Engineer: The target is a TIGR00725 family protein, possibly a single domain of it: MQVGVIGSGSCYDDVCEFAFRLGQLLAERGCVVINGGLGGVMEAVSRGVSSRGGVAIGIVPGKDRRDANPYCKYVIATNMGHARNMIIVHSSDVLVAVGGGYGTVSEMAIALKEGKRVVAYKPAVKLEGLIVVKTPEEAVSKALEGLE

The starting antibody Fv, with each chain numbered sequentially: VH: QVQLQQSDAELVKPGASVKISCKASGYTSTNYILHWVKQKPEQGLEWIGYIVISHDRLKYNEKFKGKATLTADKSSSTAYMQLNSLTSEDSAVYFCKMEPLQYWGQGTTLTVSS VL: DIVMTQSQKFMSTSLGNRVSVTCKASQNVFDALAWFQQKPGQSPKTLIYSATTRQSGVPDRFTGSGSGTDFTLTINNVQSEDLAEYFCQQYFSIRLTFGGGTKLEIK

Predicted structure:
């Protein structure tokens, strides 16, 4: 099961805590976590995955794998800028959005358009079809429901 | 089965440089974080920095910038720490430490003596 | 920086007893906490990681508990080979920080 985790390149407090715990839970379920490989939510979820010995794949927008946070087990350098977000969406069986702004909203919209399940914690806008959750445990439960 | 093998103890003069190695074996992935840690007798442990072996991302404790230089050779699974402009304050045991697995190297004792 | 505090520097016990070593973090580190043992002249040996998970090869008399800011290493049925110094370490931040250590003595 490949789970895409999307969110801002910066995060604070409850958003970072959510992302970290989400990563732990996904790793415990044997999921591979796909993310943008940078800071904020991407780093927090990757740290959670790594703390449980799981696999986080970072798909970075630049050409240098060294741009990735240290917790991504594997890094794919794309040199595609924002276009790399499509790789994240297409490589994921489901997506979990954690906070975020316009970039995250864009990824959620693309995923919903592609007919993929999107679970969201504190989404900046409500899009029809989002499964909004309040806890990381709920996020994992809703993301994996009927897919395991 | 995971083992971190560090280079031998060093006895050096003030002002010299030393390069300490840490080779990983029994672990097939090159994607791990390697930390370096300093321990002086009766003074506890102090983090120097890390390097990610597979892609050379690194960060230093500000206290050790200019003192330590971290490098890695992915093909041999070996990390290196060079310590420059040595003084008696640098006399310590230096450990490498792996993450996400929590294995320690055996330590390299550095003695800086006039 | 995340400060890790082990309030007891020394502890004494007898063979077969139960001892608890405590560690407090200055901020939430979740369960990204390790305990390691160090004997004089030897390298550290990780006992517990993720606050509660025993490292491979570590006897089950070593148990870890706690999360967030308060952590405990419990040694049941203390053996003579458990004479050592015990450290907590957080790895929630990439900048690792360590407790000051607790020396366990056997009467």
């Amino acid at each position: 099961m490949q789970v895409g985790v999307i969110g801002s390149g910066s995060c604070y407090d409850d958003v970072c805590e959510f992302a970290f715990r989400l990563g732990q839970l996904l790793a415990e379920r044997g999921c591979v976590v796909i993310n943008g490989g940078l800071g904020g939510v991407m780093e927090a979820v990757s740290r959670g995955v790594s703390s449980r010995g799981g696999v986080a794949i970072g798909i970075v927008p630049g050409k240098d794998r060294r741009d990735a946070n240290p917790y991504c087990k594997y890094v794919i350098a794309t040199n595609m800028g924002h276009a790399r977000n499509m790789i994240i969406v297409h490589s994921s069986d489901v997506l979990v959005a954690v906070g975020g702004g316009y970039g995250t909203v864009s990824e959620m919209a693309i995923a919903l358009k592609e007919g993929k399940r999107v679970v969201a914690y504190k989404p900046a806008v409500k899009l029809e079809g989002l499964i909004v959750v309040k806890t990381p445990e709920e996020a994992v439960s809703k993301a994996l429901e009927g897919l395991e | 089965q995971v083992q971190l093998q560090q280079s031998d103890a060093e006895l050096v003069k003030p002002g010299a440089s030393v390069k300490i190695s840490c080779k990983a074996s029994g672990y097939t992935s090159t994607n791990y974080i390697l930390h370096w840690v300093k321990q002086k007798p009766e003074q506890g442990l102090e983090w120097i920095g890390y390097i990610v072996i597979s892609h050379d991302r690194l960060k230093y404790n500000e206290k050790f910038k200019g003192k330590a230089t971290l490098t890695a050779d992915k093909s041999s699974s070996t990390a290196y720490m060079q310590l420059n402009s040595l003084t008696s304050e640098d006399s310590a045991v230096y450990f490498c430490k792996m993450e996400p697995l929590q294995y320690w190297g055996q330590g390299t004792t550095l003695t800086v003596s006039s | 920086d995340i400060v890790m505090t082990q309030s007891q520097k020394f502890m004494s016990t007898s063979l077969g007893n139960r001892v608890s070593v405590t560690c407090k973090a200055s901020q939430n580190v979740f369960d990204a906490l390790a305990w390691f043992q160090q004997k004089p002249g030897q390298s550290p040996k990780t006992l517990i990681y993720s606050a509660t998970t025993r490292q491979s090869g570590v006897p089950d008399r070593f148990t870890g508990s706690g999360s967030g800011t308060d952590f405990t290493l419990t040694i049941n049925n203390v053996q003579s080979e458990d004479l050592a110094e015990y450290f907590c370490q957080q790895y929630f931040s990439i900048r690792l920080t360590f407790g000051g250590g607790t020396k366990l003595e056997i009467k």

Analyst: Every structure and every effect on binding here is a model's prediction, with no measurement behind it.

Engineer: The first step takes VH isoleucine 33 to tryptophan, in CDR-H1. What happens?

Analyst: The predicted effect is strongly negative, so the parent stays. Ile33 rests against Pro70 and Tyr71 in a target loop, whereas with tryptophan the model cannot place the antibody reliably. The double ring is probably too bulky for that spot.

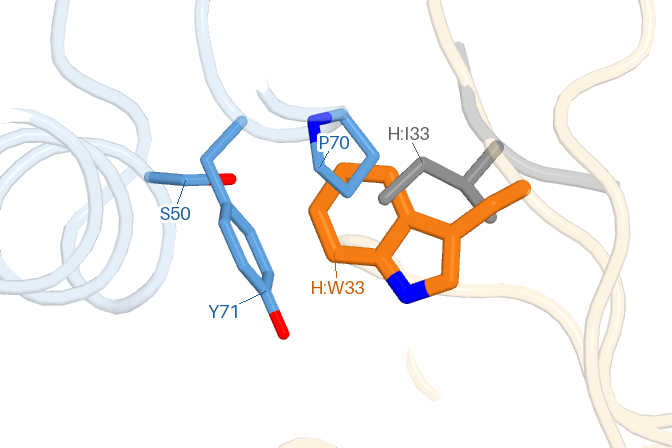
VH isoleucine 33 to tryptophan near target Ser50, Pro70 and Tyr71, with the old side chain gray, the new one orange and target residues blue. Only one of the repeated predictions is pictured each time, with dashes for its possible hydrogen bonds; the text goes by what most predictions agree on, which may be fewer bonds.

Engineer: What about VH serine 29 to aspartate, in the same CDR?

Analyst: The modelled interaction gets stronger, and this design becomes the parent. Ser29 only grazes the target's Lys73, while aspartate forms a salt bridge with it. A negative charge appears to turn a marginal contact into a useful one.

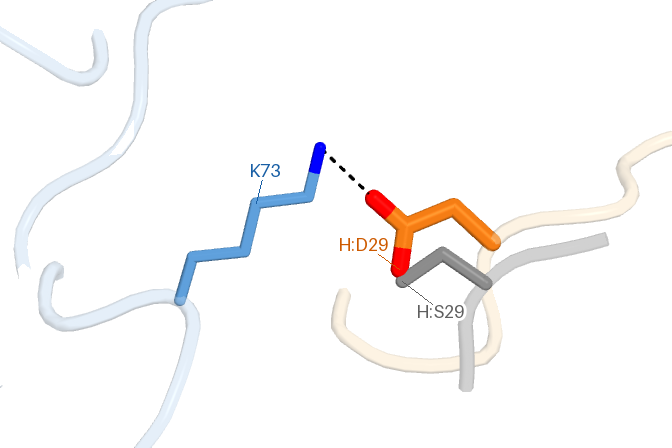
VH serine 29 to aspartate, with target Lys73.

Engineer: And VH arginine 57 to aspartate, in CDR-H2?

Analyst: The calculation heavily disfavors it, and Arg57 stays. The arginine hydrogen-bonds to the backbone of target Arg66 and Ala68 and lies along Ala68, Asn69 and Pro70. The variant has no trustworthy pose. Aspartate is short and cannot donate hydrogen bonds to backbone carbonyls, which may explain the loss.

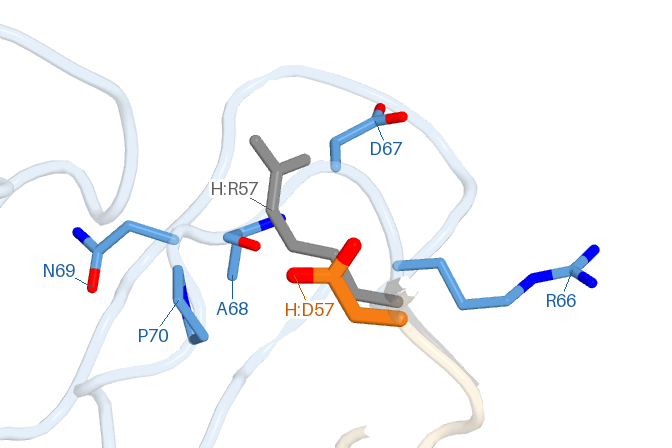
VH arginine 57 to aspartate, with target Arg66, Asp67, Ala68, Asn69 and Pro70.

Engineer: How does VL isoleucine 94 to tryptophan fare, in CDR-L3?

Analyst: It is far inferior by the score and is dropped. Ile94 sits against target Pro70 and Tyr71, and its backbone hydrogen-bonds to Tyr71. With tryptophan, the placement of the antibody becomes uncertain. As at VH position 33, I suspect there is too little room for so large a ring.

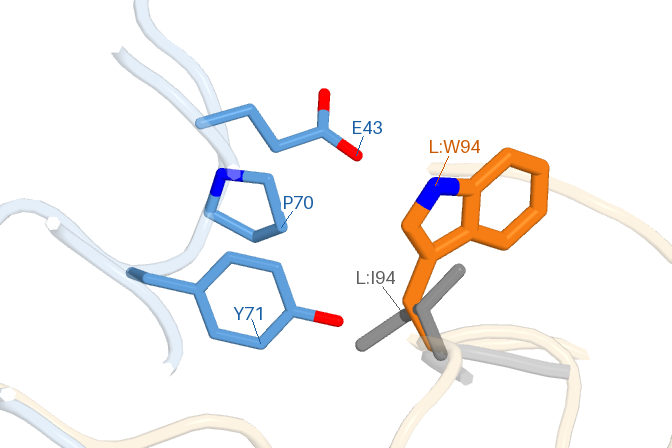
VL isoleucine 94 to tryptophan, with target Glu43, Pro70 and Tyr71.

Engineer: Suppose we change VH histidine 55 to glutamine, in CDR-H2.

Analyst: The modelled interaction gets much weaker, so the parent is unchanged. His55 only brushes target Arg65, Arg66, Cys72 and Val75, yet glutamine leaves no dependable pose. Such light contacts do not account for a loss this large, though the flat ring may matter.

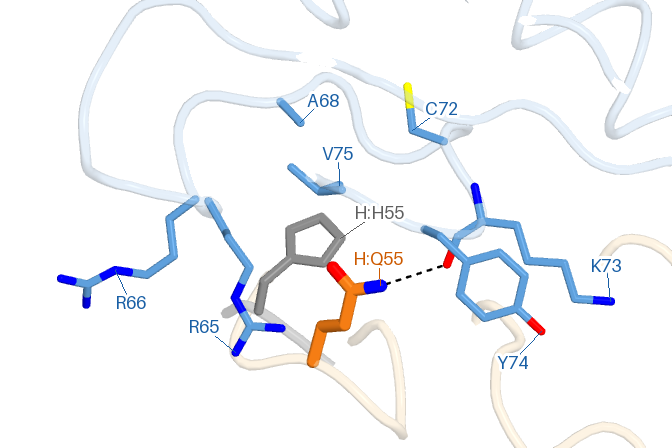
VH histidine 55 to glutamine, with target Arg65, Arg66, Ala68, Cys72, Lys73, Tyr74 and Val75.

Engineer: Next door, what does VH aspartate 56 to glycine do?

Analyst: Its predicted effect is positive, and Gly56 joins Asp29 in the parent. The contacts do not explain why. Either residue makes only glancing contact with target Arg66, and VH Asn31 even loses its hydrogen bond to the backbone of target Lys73. Glycine might let CDR-H2 adopt a more comfortable conformation.

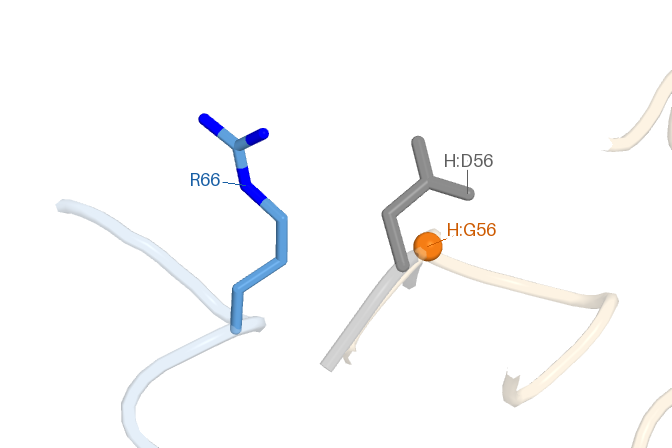
VH aspartate 56 to glycine, with target Arg66.

Engineer: Now take VL phenylalanine 92 to tyrosine, in CDR-L3.

Analyst: The calculation favors that substitution, and it carries forward. Phe92 leans on Phe20 and Arg47, both in target helices, and hydrogen-bonds to Arg47 through its backbone. Tyrosine keeps all of this and adds a side-chain hydrogen bond to Arg47. The hydroxyl plausibly helps by offering a polar partner while leaving the ring in place.

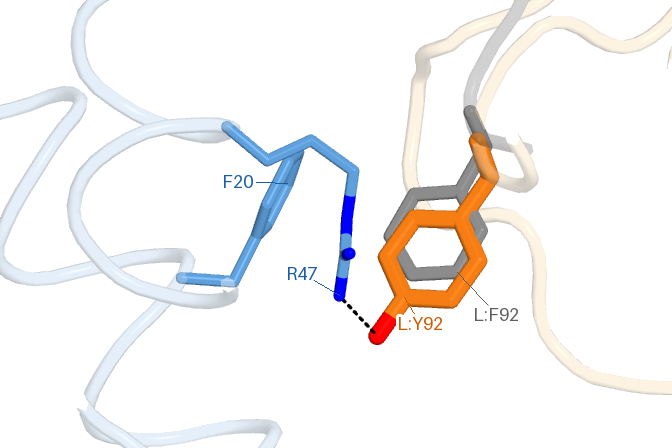
VL phenylalanine 92 to tyrosine, with target Phe20 and Arg47.

Engineer: What comes of VL isoleucine 94 to serine?

Analyst: The predicted effect is negative, and Ile94 remains. Serine preserves the backbone hydrogen bond to target Tyr71 but gives up the packing against Pro70 and Tyr71. That suggests the nonpolar side chain contributes something beyond what the backbone supplies.

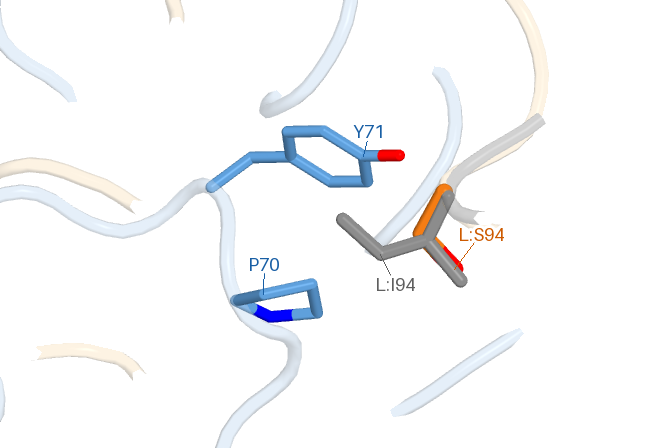
VL isoleucine 94 to serine, with target Pro70 and Tyr71.

Engineer: And VL tyrosine 92 to lysine?

Analyst: By the score it is greatly inferior, so we keep Tyr92. The tyrosine has its ring against target Phe20 and its hydrogen bonds to Arg47, while the lysine variant yields no convincing complex. Removing the ring and putting a positive charge near an arginine are both likely costs.

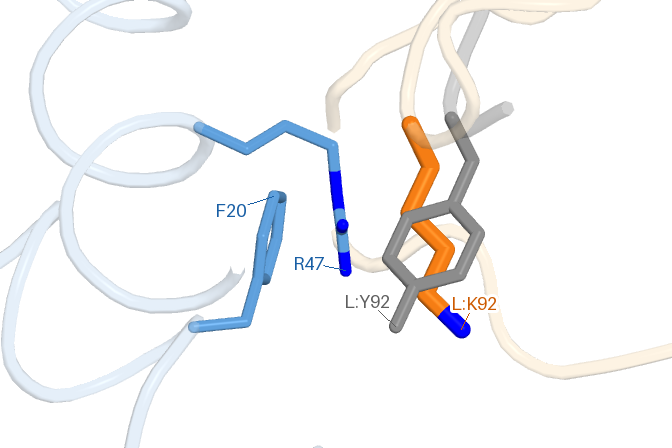
VL tyrosine 92 to lysine, with target Phe20 and Arg47.

Engineer: How about VL isoleucine 94 to threonine?

Analyst: That step is strongly disfavored by the calculation and is discarded. Threonine still lies against target Tyr71, but both the Pro70 contact and the backbone hydrogen bond disappear. Serine keeps that bond and suffers less, so its loss may be the extra penalty. Sharing isoleucine's branched shape is apparently not enough.

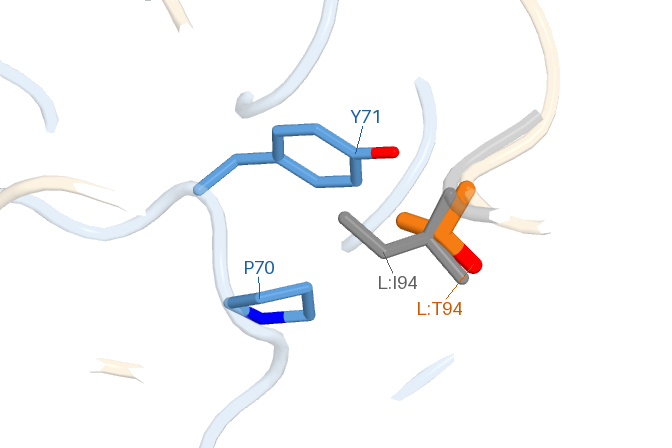
VL isoleucine 94 to threonine, with target Pro70 and Tyr71.

Engineer: In CDR-H3, what is the effect of VH proline 100 to serine?

Analyst: The modelled interaction is essentially unchanged, and the parent keeps its proline. Pro100 just skims Ser50 on a target helix, and serine makes no consistent contact with the target. There seems to be little to lose at this position.

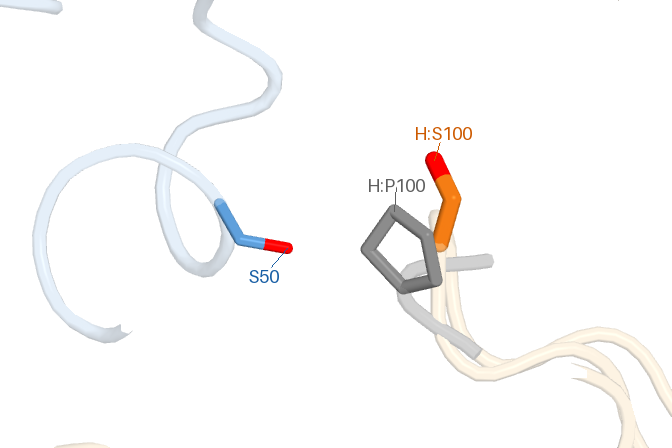
VH proline 100 to serine, with target Ser50.

Engineer: Back in CDR-H1, what about VH isoleucine 33 to glycine?

Analyst: The predicted effect is sharply negative, and Ile33 stays. Glycine has no side chain to lay against target Pro70 and Tyr71, and the model settles on no reliable arrangement. Taken with the tryptophan result, this points to a site that needs filling with a nonpolar group of moderate size.

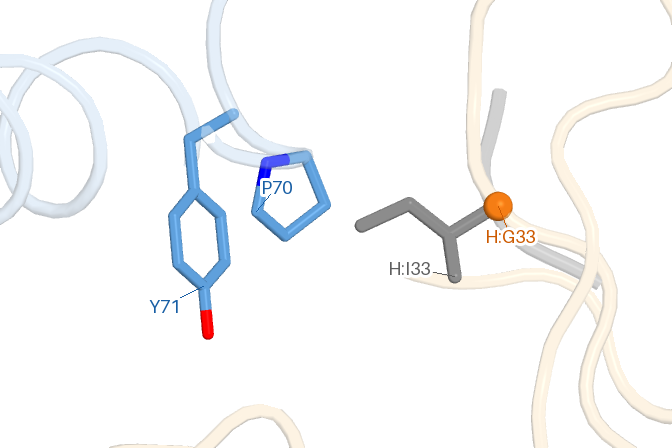
VH isoleucine 33 to glycine, with the variant laid onto the parent's pose beside target Pro70 and Tyr71.

Engineer: What does the model make of VH histidine 55 to tyrosine?

Analyst: It is superior by the score and becomes the parent. In the preceding design, His55 rests on target Arg65. Tyrosine retains that contact, extends to Val75 on a strand and hydrogen-bonds to the backbone of Asn69 and Cys72. Nearby, VH Arg57 gains a hydrogen bond to the backbone of target Asp67 and loses its packing on Asn69.

Since glutamine is also polar but fares badly, I infer that this site suits an aromatic ring, especially one that carries a hydroxyl as far as the target backbone.

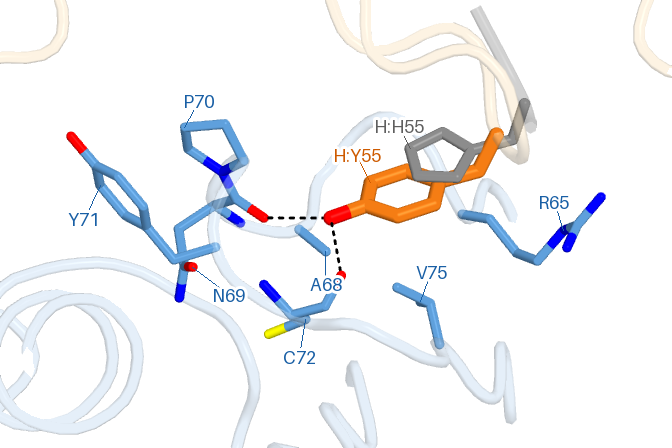
VH histidine 55 to tyrosine, with target Arg65, Ala68, Asn69, Pro70, Tyr71, Cys72 and Val75.

Engineer: And VL tyrosine 92 to aspartate?

Analyst: The modelled interaction becomes far weaker, so Tyr92 is retained. Aspartate keeps the backbone hydrogen bond to target Arg47 and forms a salt bridge with it, but no longer packs against Phe20 or Arg47. With both charges disfavored here, the ring looks more valuable than an ion pair. Its side-chain hydrogen bond is less certain, as that bond is absent from the current parent's model.

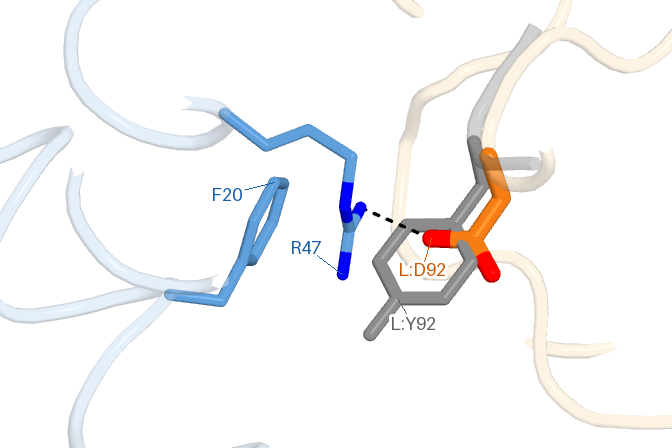
VL tyrosine 92 to aspartate, with target Phe20 and Arg47.

Engineer: What happens with VH valine 52 to threonine, in CDR-H2?

Analyst: The predicted effect is neutral, and Val52 stays. Both residues sit against target Pro70. They are close in size and shape, so this contact seems to tolerate a hydroxyl in place of a methyl.

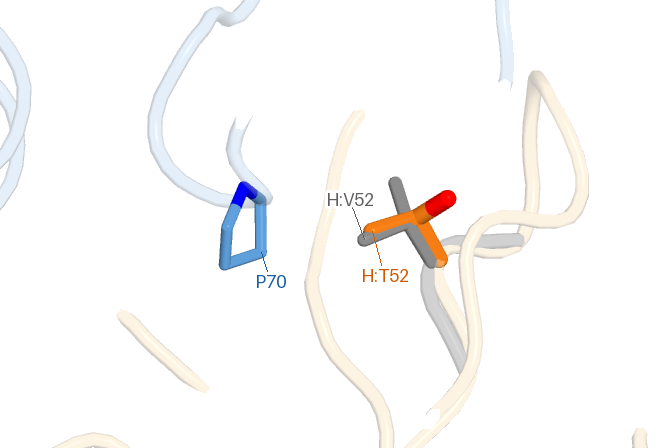
VH valine 52 to threonine, with target Pro70.

Engineer: And VL serine 93 to aspartate, in CDR-L3?

Analyst: It is about level with the parent by the score and is not adopted. Serine and aspartate alike make only faint contact with target Tyr71. Unlike VH Asp29, this new charge finds no partner on the target, which probably explains the indifference.

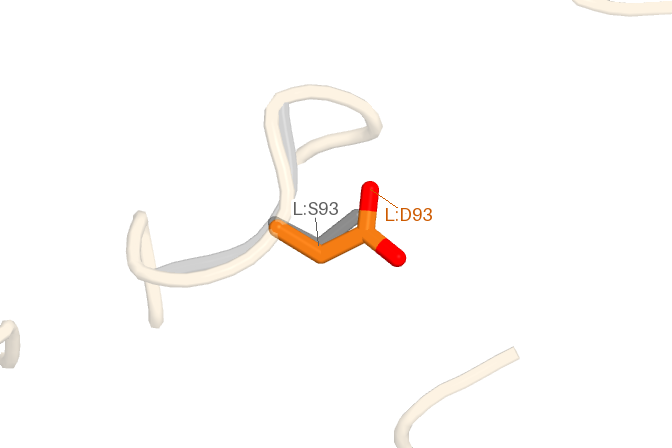
VL serine 93 to aspartate, with no target residue close enough to be drawn.

Engineer: Which design comes out best overall?

Analyst: The one combining VH serine 29 to aspartate, histidine 55 to tyrosine and aspartate 56 to glycine with VL phenylalanine 92 to tyrosine. It is far superior to the start by the score, and its interface is predicted with confidence.

Its sequence is: VH: QVQLQQSDAELVKPGASVKISCKASGYTDTNYILHWVKQKPEQGLEWIGYIVISYGRLKYNEKFKGKATLTADKSSSTAYMQLNSLTSEDSAVYFCKMEPLQYWGQGTTLTVSS VL: DIVMTQSQKFMSTSLGNRVSVTCKASQNVFDALAWFQQKPGQSPKTLIYSATTRQSGVPDRFTGSGSGTDFTLTINNVQSEDLAEYFCQQYYSIRLTFGGGTKLEIK

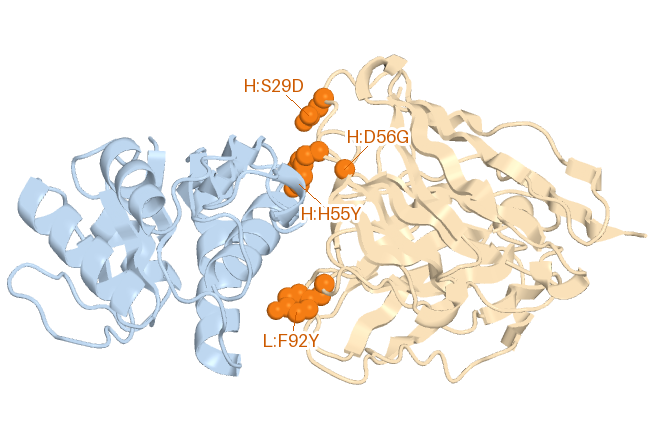
The whole final complex, with the target pale blue, the binder pale orange and the side chains that differ from the start as orange spheres.

Engineer: So what does this target want from a binder?

Analyst: The predictions favor a close nonpolar fit around target Pro70 and Tyr71, with isoleucine at VH 33 and VL 94, and VH Tyr50 and Val52 also against Pro70. They favor tyrosine at VL 92 against Phe20 and Arg47, and at VH 55, where it reaches Arg65, Val75 and the loop backbone. The favored polar partners are VH Arg57 for the backbone from Arg66 to Ala68 and VH Asp29 for Lys73. Glycine is preferred to aspartate at VH 56, for unclear reasons.

Some modelled contacts go untested. VL Phe30 lies against target Glu17 and Phe20, and VL Asp31 pairs with Gln24 and Arg52. VH framework Lys74 sits near target Arg65, a possible repulsion.

The calculations argue against enlarging or shrinking either isoleucine, making VL 94 polar, reversing the charge at VH 57, or giving up the rings at VH 55 and VL 92, even when the latter buys a salt bridge.